User: The target is 4-carboxymuconolactone decarboxylase: MSDKFEQGLAIRRQVLGAEYVDNSINNATDFTMPMQELVTKYCWGEVWGRDTLPLKTRSMINLAMITALNRPHELKLHVRGALNNGCTKEEIREVLLQTAIYCGVPAAIDAFRTAKEVIDEYEREAQPA

The starting design is a 92-residue minibinder: GPDEFDVLDDLVDFLQASDLSDDDKARIFIDAYLDFNDKYKPRIRREFANGPLRAAFDAFQDAFTLLATGKVDFDTFADLYVDIYREYRRLQ

Co-folded model of the target and the binder:
């Protein structure tokens, strides 16, 4: 696909989930739409769209940075994104253990609590109907 | 059930045989795959994550990004997809 917004949207939908992303864009207002366009084109189209690092690796990097920045809403989204990209719960655990050393134990403890909640939900969703 | 993957495999065969542009083939497949994947992602993830197809799943994720950004054409992407999903079907 040649349009950078379209390319970014496909990657964003793959990582964060199509329903969530489509709702975020559809619910955007005149005030918030420019941020949706910026994020979709530049975050997802230009950075995540680079093939030097796998999506799985980019998710793990994001988990570490979001933990350090103490952004629990973004952490919930990106733990789900990491699982969508094929990270195991054990790989997510290793990332968060690393953050305890370099970002501080209290932030890492909060991140573990958030990650466990999302992982438990994800595993319940994986059960047969 | 298992027949849900047949729908995507049939779509790849249809798109490969079509006279649509590469951009249209990519767009059509990506929309169908993401709708399917969003509905079944935790179950698909469980089946692939610690099984014999883990490496193939990881390779597909990388190939998806190349298709979405136009760095590979649809026929090249389709060869990877067909190999992954036909092997998955054999293991069912």
């Amino acid at each position: 696909m040649s349009d950078k917004f379209e390319q970014g949207l496909a990657i964003r939908r793959q990582v964060l989930g199509a329903e969530y992303v489509d709702n975020s864009i559809n619910n955007a207002t005149d005030f918030t739409m420019p941020m949706q366009e910026l994020v979709t084109k530049y975050c997802w189209g230009e950075v995540w769209g680079r093939d030097t690092l796998p999506l799985k690796t980019r998710s793990m990097i994001n988990l570490a940075m979001i933990t350090a920045l103490n952004r629990p809403h973004e952490l919930k989204l990106h733990v789900r994104g990491a699982l969508n990209n094929g990270c195991t719960k054990e790989e997510i655990r290793e990332v968060l253990l690393q953050t305890a050393i370099y970002c501080g134990v209290p932030a890492a403890i909060d991140a573990f609590r958030t990650a466990k909640e999302v992982i438990d939900e994800y595993e319940r969703e994986a059960q047969p109907a | 059930g298992p027949d849900e993957f047949d729908v995507l495999d049939d779509l790849v065969d249809f798109l490969q045989a079509s006279d649509l542009s590469d951009d249209d083939k990519a767009r059509i497949f990506i929309d169908a795959y993401l709708d399917f994947n969003d509905k079944y992602k935790p179950r698909i993830r469980r089946e692939f994550a610690n099984g014999p197809l883990r490496a193939a799943f990881d390779a597909f994720q990388d190939a998806f990004t190349l298709l979405a950004t136009g760095k590979v054409d649809f026929d090249t992407f389709a060869d990877l997809y067909v190999d992954i999903y036909r092997e998955y079907r054999r293991l069912q």

Where does it sit?

Expert: Its second and third helices lie against a mostly helical surface, which includes the target's N-terminal region, the stretches around G49 and G86, and the C-terminal helix. All structures and binding outcomes here are computed predictions, not measurements. Each variant is compared with the template it is made from, meaning the best design so far.

User: Does binding go down after Q61N/K71Y?

Expert: Yes, predicted binding drops sharply. In the template, binder Q61 on helix 3 hydrogen-bonds to target Q14, and binder loop residue K71 to the backbone of target G49. Asparagine may fall short, and tyrosine may fit poorly, but the variant has no reliable pose to check.

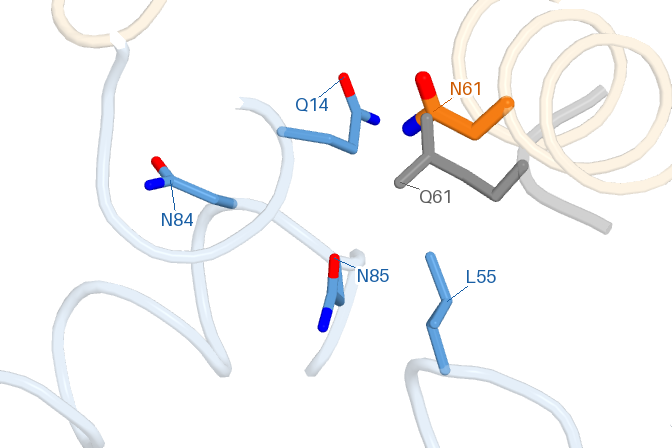
Q61N overlaid on the template pose near target Q14 and N85, with the old side chain gray, the new one orange and target residues blue. Dashes in these pictures mark polar contacts in a single prediction; the discussion ignores those that don't recur across predictions.

User: Say whether D31N/Q61R raises binding.

Expert: It doesn't; modelled binding is far lower, with no dependable pose. Binder D31 on helix 2 forms a salt bridge with target R13, which neutral asparagine cannot keep. Arginine at 61 also brings bulk and charge near target Q14. Either could be responsible.

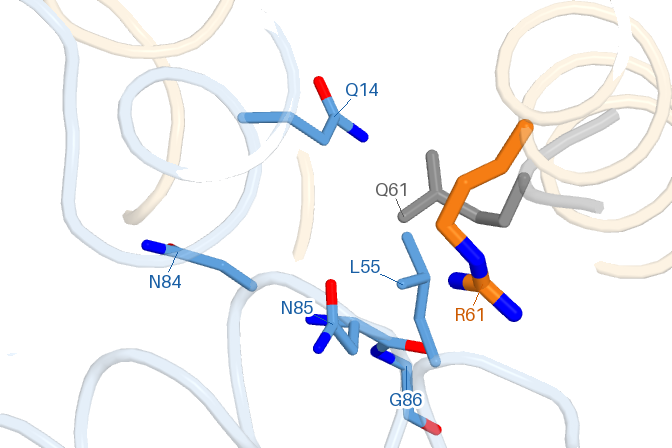
Q61R overlaid on the template pose near target Q14, L55 and N85.

User: Does R43L/F57Q lose affinity?

Expert: Yes, much of the predicted affinity is lost, and placement becomes uncertain. Binder R43 on helix 2 only grazes target A126 and Q127, as binder F57 on helix 3 does target N84 through G86. Such light contacts don't explain the loss.

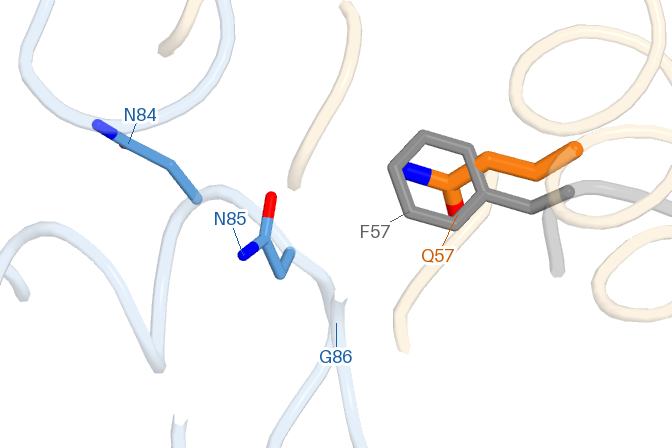
F57Q beside target N84, N85 and G86.

User: How does F64W alter recognition?

Expert: Predicted recognition worsens greatly. Binder F64 on helix 3 rests against target A10 and Q14. The larger tryptophan may be hard to accommodate in this template, though no trustworthy pose shows how.

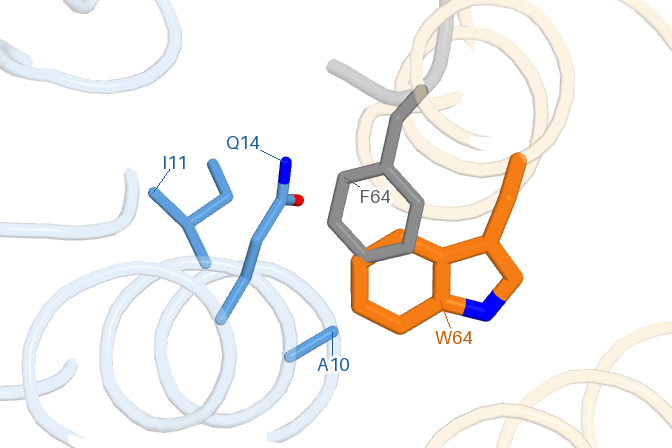
F64W beside target A10, I11 and Q14.

User: Does L34K/T65M bind more tightly or more loosely than the template?

Expert: Far more loosely, by prediction, and without a settled pose. Binder L34 on helix 2 nestles against target A10, R13 and Q14, so lysine would put positive charge near an arginine. Methionine might also crowd the spot where binder T65 meets target G49.

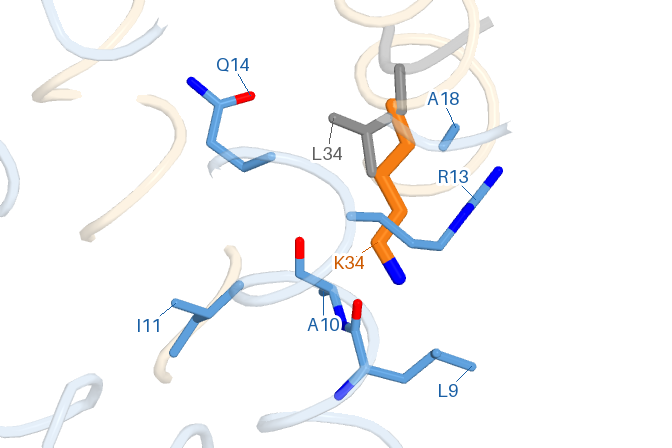
L34K overlaid on the template pose near target A10, R13 and Q14.

User: After R45K, does binding fall?

Expert: Yes, computed binding falls steeply, leaving the pose unresolved. Binder R45 on helix 2 hydrogen-bonds to the backbone of target L83 and G86 and leans on target Y122. Lysine keeps the charge, which suggests that shape and hydrogen-bond geometry matter more here.

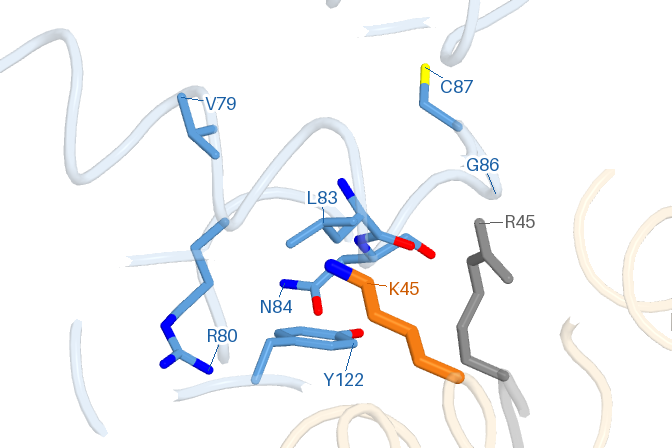
R45K overlaid on the template pose near target L83, G86 and Y122.

User: Does D62E raise binding?

Expert: No, it lowers predicted binding, and the placement is unreliable. Binder D62 on helix 3 only brushes target P54, so the contacts don't explain why a longer acid hurts.

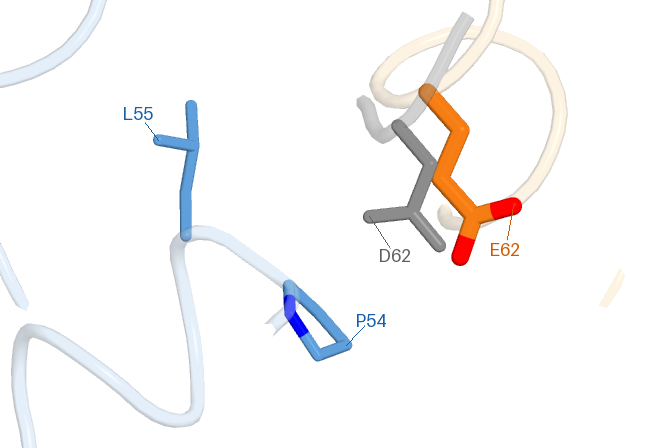
D62E beside target P54 and L55.

User: Is affinity lost with I30V/F64L?

Expert: Yes, a large loss is predicted, with no clear pose. Binder I30 on helix 2 touches target M1, while binder F64 covers target A10 and Q14. Both replacements shrink hydrophobic side chains and may loosen packing, but their effects can't be separated.

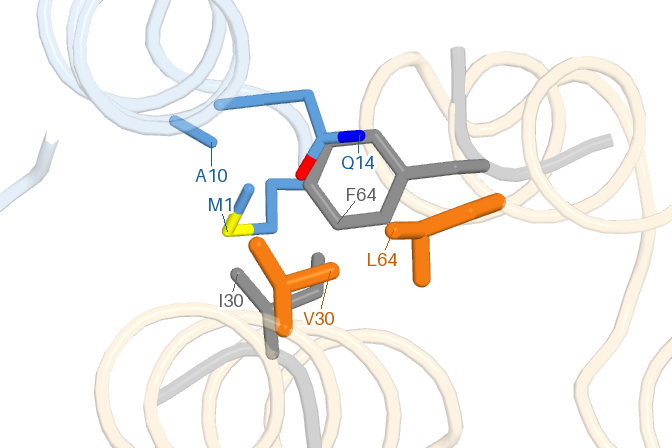
I30V/F64L overlaid on the template pose near target M1, A10 and Q14.

User: What does K41E/L67M do to recognition?

Expert: Modelled recognition becomes much worse, and the pose doubtful. Binder K41 on helix 2 donates a hydrogen bond to the backbone of target Q14 and lies against target N84. Glutamate cannot donate that bond, a plausible cause. Binder L67 scarcely reaches target M1, though its replacement may contribute.

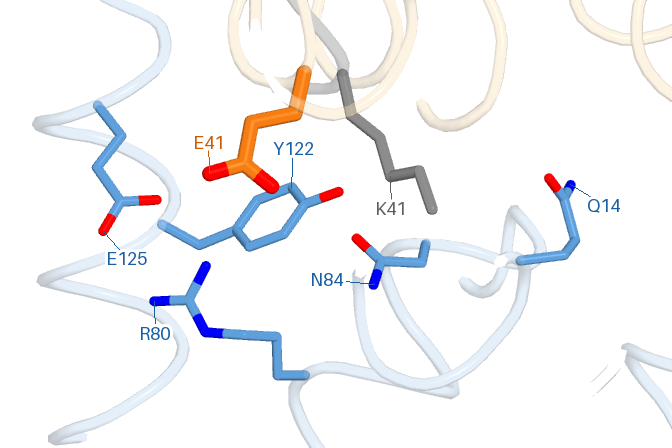
K41E overlaid on the template pose near target Q14 and N84.

User: Is R54N a tighter or looser binder?

Expert: Much looser in the prediction, with no reliable placement. Binder R54 on helix 3 pairs with target E91 while sitting near the like-charged target K56. Losing the salt bridge probably outweighs any relief from repulsion.

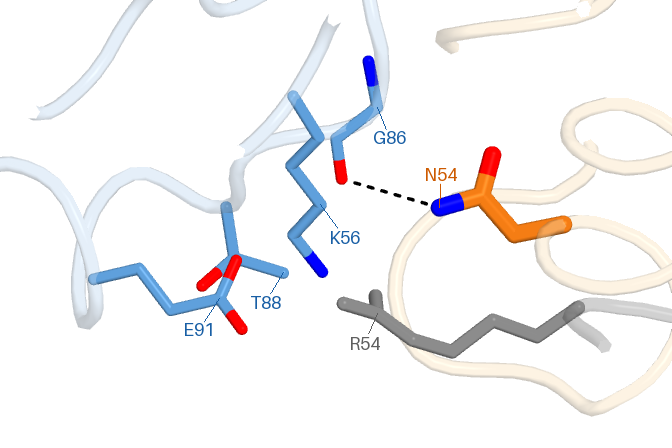
R54N beside target K56 and E91.

User: Does binding decline with L67F/A68Q?

Expert: Yes, it is expected to decline heavily. On helix 3, binder L67 and A68 both skim target M1, and the alanine also lies near target Q7, A10 and I11. Larger side chains may not fit, but the variant's pose is too uncertain to tell.

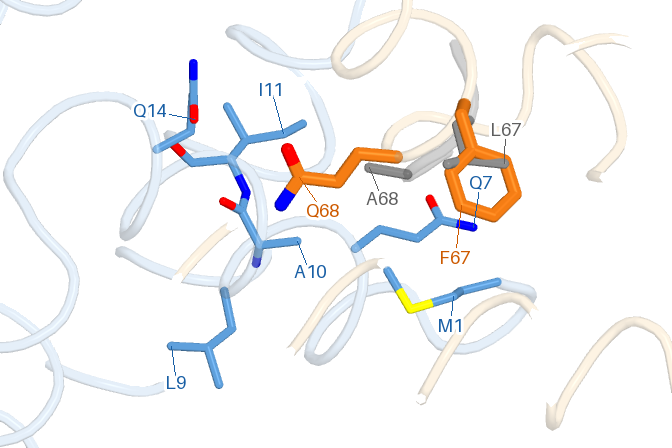
L67F/A68Q overlaid on the template pose near target M1, Q7 and A10.

User: Tell me whether Y33R strengthens binding.

Expert: It doesn't; predicted binding is far weaker, with no convincing pose. Binder Y33 on helix 2 makes only glancing contact with target Q14, which leaves the result unexplained.

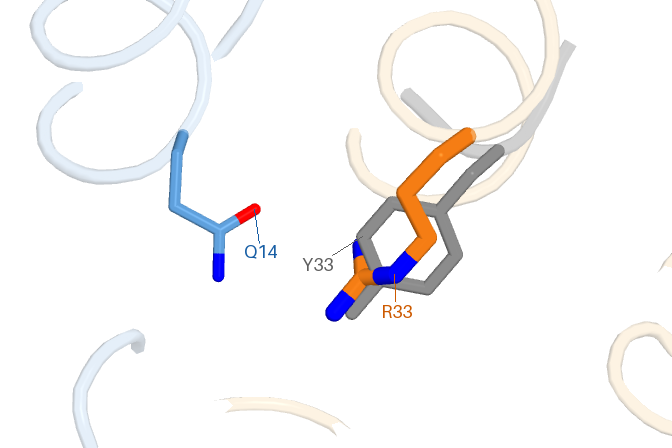
Y33R overlaid on the template pose near target Q14.

User: Does R27L cost affinity?

Expert: Yes, computed affinity drops greatly, and the binder's placement is unclear. Binder R27 on helix 2 forms a salt bridge with target E6. Leucine cannot pair with that charge, which likely explains the loss. The starting design is still the template.

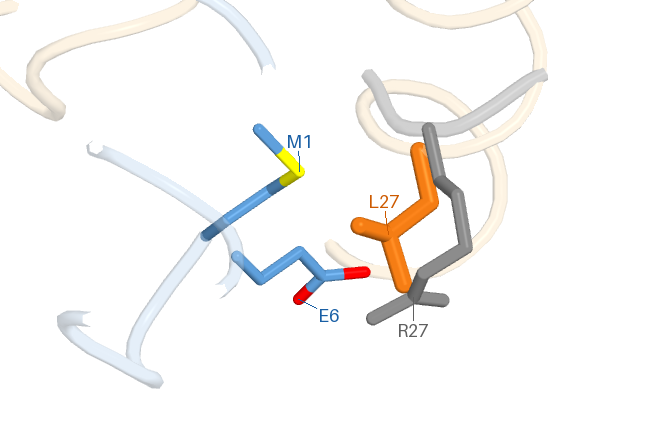
R27L overlaid on the template pose near target M1 and E6.

User: How does L66R change recognition?

Expert: Predicted recognition improves. Binder L66 on helix 3 sets a hydrophobic side chain against acidic target D51, whereas arginine makes a salt bridge, apparently a better match. Elsewhere, binder D23 gains a hydrogen bond to the backbone of target S2, and binder R27 and R45 settle against target M1 and L83, respectively. This variant becomes the template.

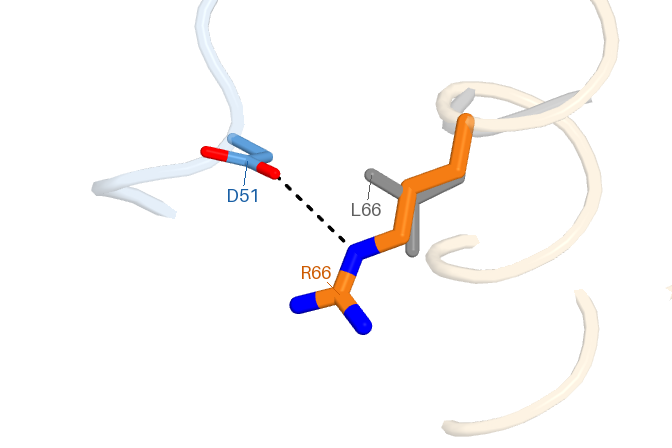
L66R beside target D51.

User: Does E4Y/R45N bind more tightly or more loosely than that template?

Expert: More tightly, as modelled. In the current template, binder R45 hydrogen-bonds to the backbone of target L83 and C87. Asparagine keeps those bonds and the contact with target Y122, suggesting that a compact, neutral amide suffices. Binder K41 gains a backbone hydrogen bond to target Y122, and binder N50 meets target T88, while binder D23 lets go of target M1 and S2.

Binder loop position 4 has no stable target contact before or after, but neither replacement is tested alone. Both carry forward.

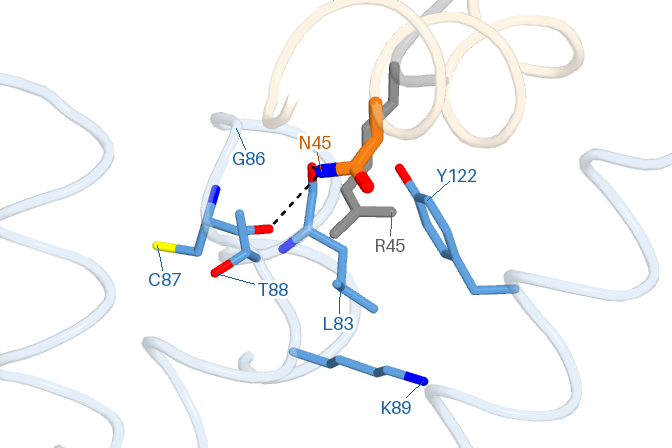
R45N beside target L83, C87 and Y122.

User: Does binding go down after F64W/T65V?

Expert: No, predicted binding goes up instead, and both replacements join the template. Binder F64 at this stage rests on target Q14, while tryptophan spans target A10 and Q14. Binder position 65 moves from target G49 to target L55, a natural partner for nonpolar valine. Binder D23 regains target M1 and S2, although binder Q61 loses its hydrogen bonds to target Q14 and N85.

Since F64W alone does badly in the starting design, its effect seems to depend on valine, the replacements already adopted, or both.

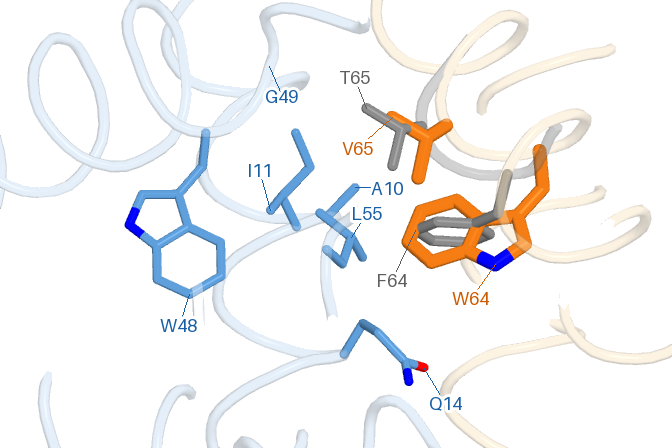
F64W/T65V beside target A10, Q14, G49 and L55.

User: Say whether D38E raises binding.

Expert: It doesn't; it lowers computed binding. Binder D38 on helix 2 hydrogen-bonds to the backbone of target A18 and E19. Glutamate lies against target G17 and A18 but keeps only the bond to A18. The shorter acid seems better placed to cap the start of this target helix.

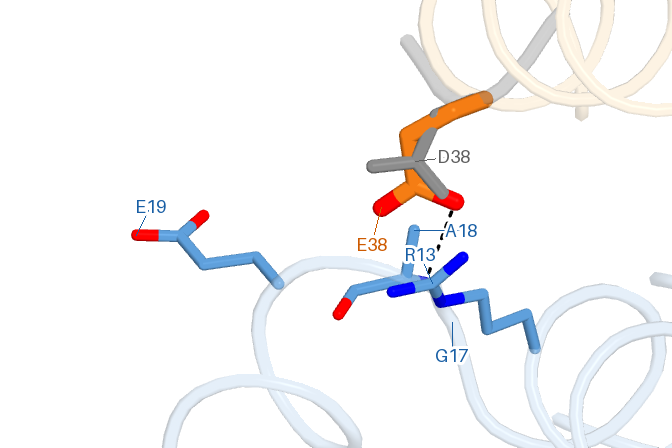
D38E beside target G17, A18 and E19.

User: Does D31H/V65H lose affinity?

Expert: Yes, the predicted loss is large. Histidine at binder position 31 gives up the salt bridge and hardly touches target R13. Histidine at 65 keeps target L55, adds target I11, G49 and D51, and hydrogen-bonds to the backbone of target W48, while binder T69 loses its packing against target Q7. The added contacts may not repay the lost charge pair, or may themselves reflect crowding.

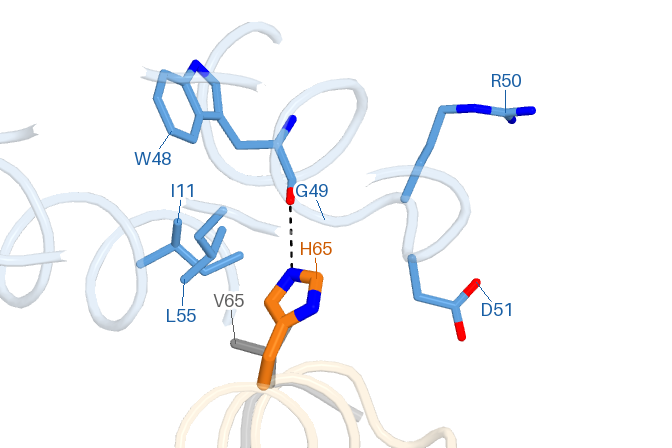
V65H beside target I11, W48, D51 and L55.

User: How does R46E/V65I affect recognition?

Expert: Modelled recognition worsens greatly, so the template stays. Binder R46 on helix 2 hydrogen-bonds to the backbone of target A126. Glutamate still touches that residue but loses the bond, and negative charge may suit a helix's C-terminal end poorly. Isoleucine at 65 reaches target I11 as well as L55, yet binder K41, Q61 and T69 lose packing against target Q14, L55 and Q7, respectively. Either replacement could be the cause.

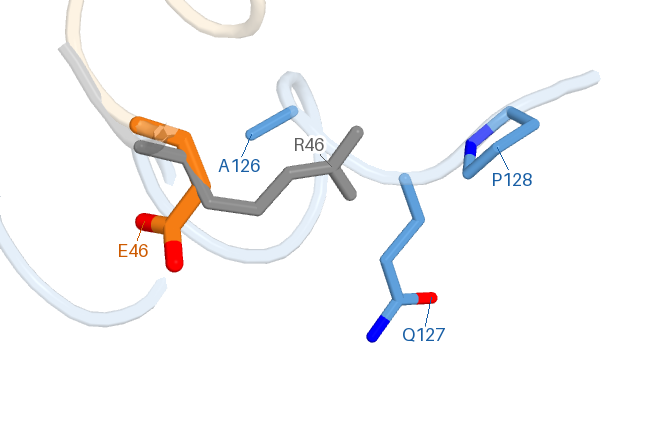
R46E beside target A126, Q127 and P128.

User: Which design is best overall?

Expert: The one carrying E4Y/R45N/F64W/T65V/L66R, predicted to bind far better than the start, with a confidently modelled interface: GPDYFDVLDDLVDFLQASDLSDDDKARIFIDAYLDFNDKYKPRINREFANGPLRAAFDAFQDAWVRLATGKVDFDTFADLYVDIYREYRRLQ

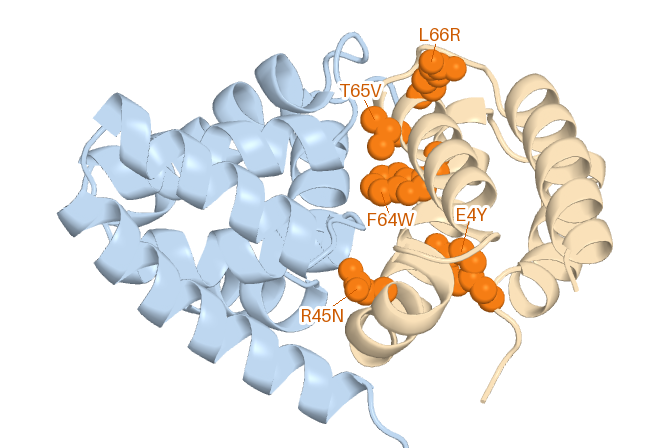
The final complex, with the target pale blue, the binder pale orange and side chains that differ from the start as orange spheres.

User: What does this target want from a binder?

Expert: The predictions favor matched charges around close packing. Binder R27, R54 and R66 pair with target E6, E91 and D51, respectively, while binder D31 and D35 meet target R13, and binder D58 meets target K56. Hydrophobic binder L34 and W64 cover target A10 and Q14, though tryptophan is favored only in the later background, where a small, nonpolar V65 meets target L55.

The target's exposed backbone appears to need well-fitted polar partners on the binder: a short acid at 38, an amide at 45 and a donor such as arginine at 46. Binder K41 is also worth keeping against target Q14 and N84.

The predictions discourage removing salt bridges and assuming that swaps of like charge, such as R45K or D38E, are harmless. With less certainty, because these replacements come paired with others, they also disfavor positive charge at binder position 34, acids at 41 or 46, and side chains larger than valine at 65.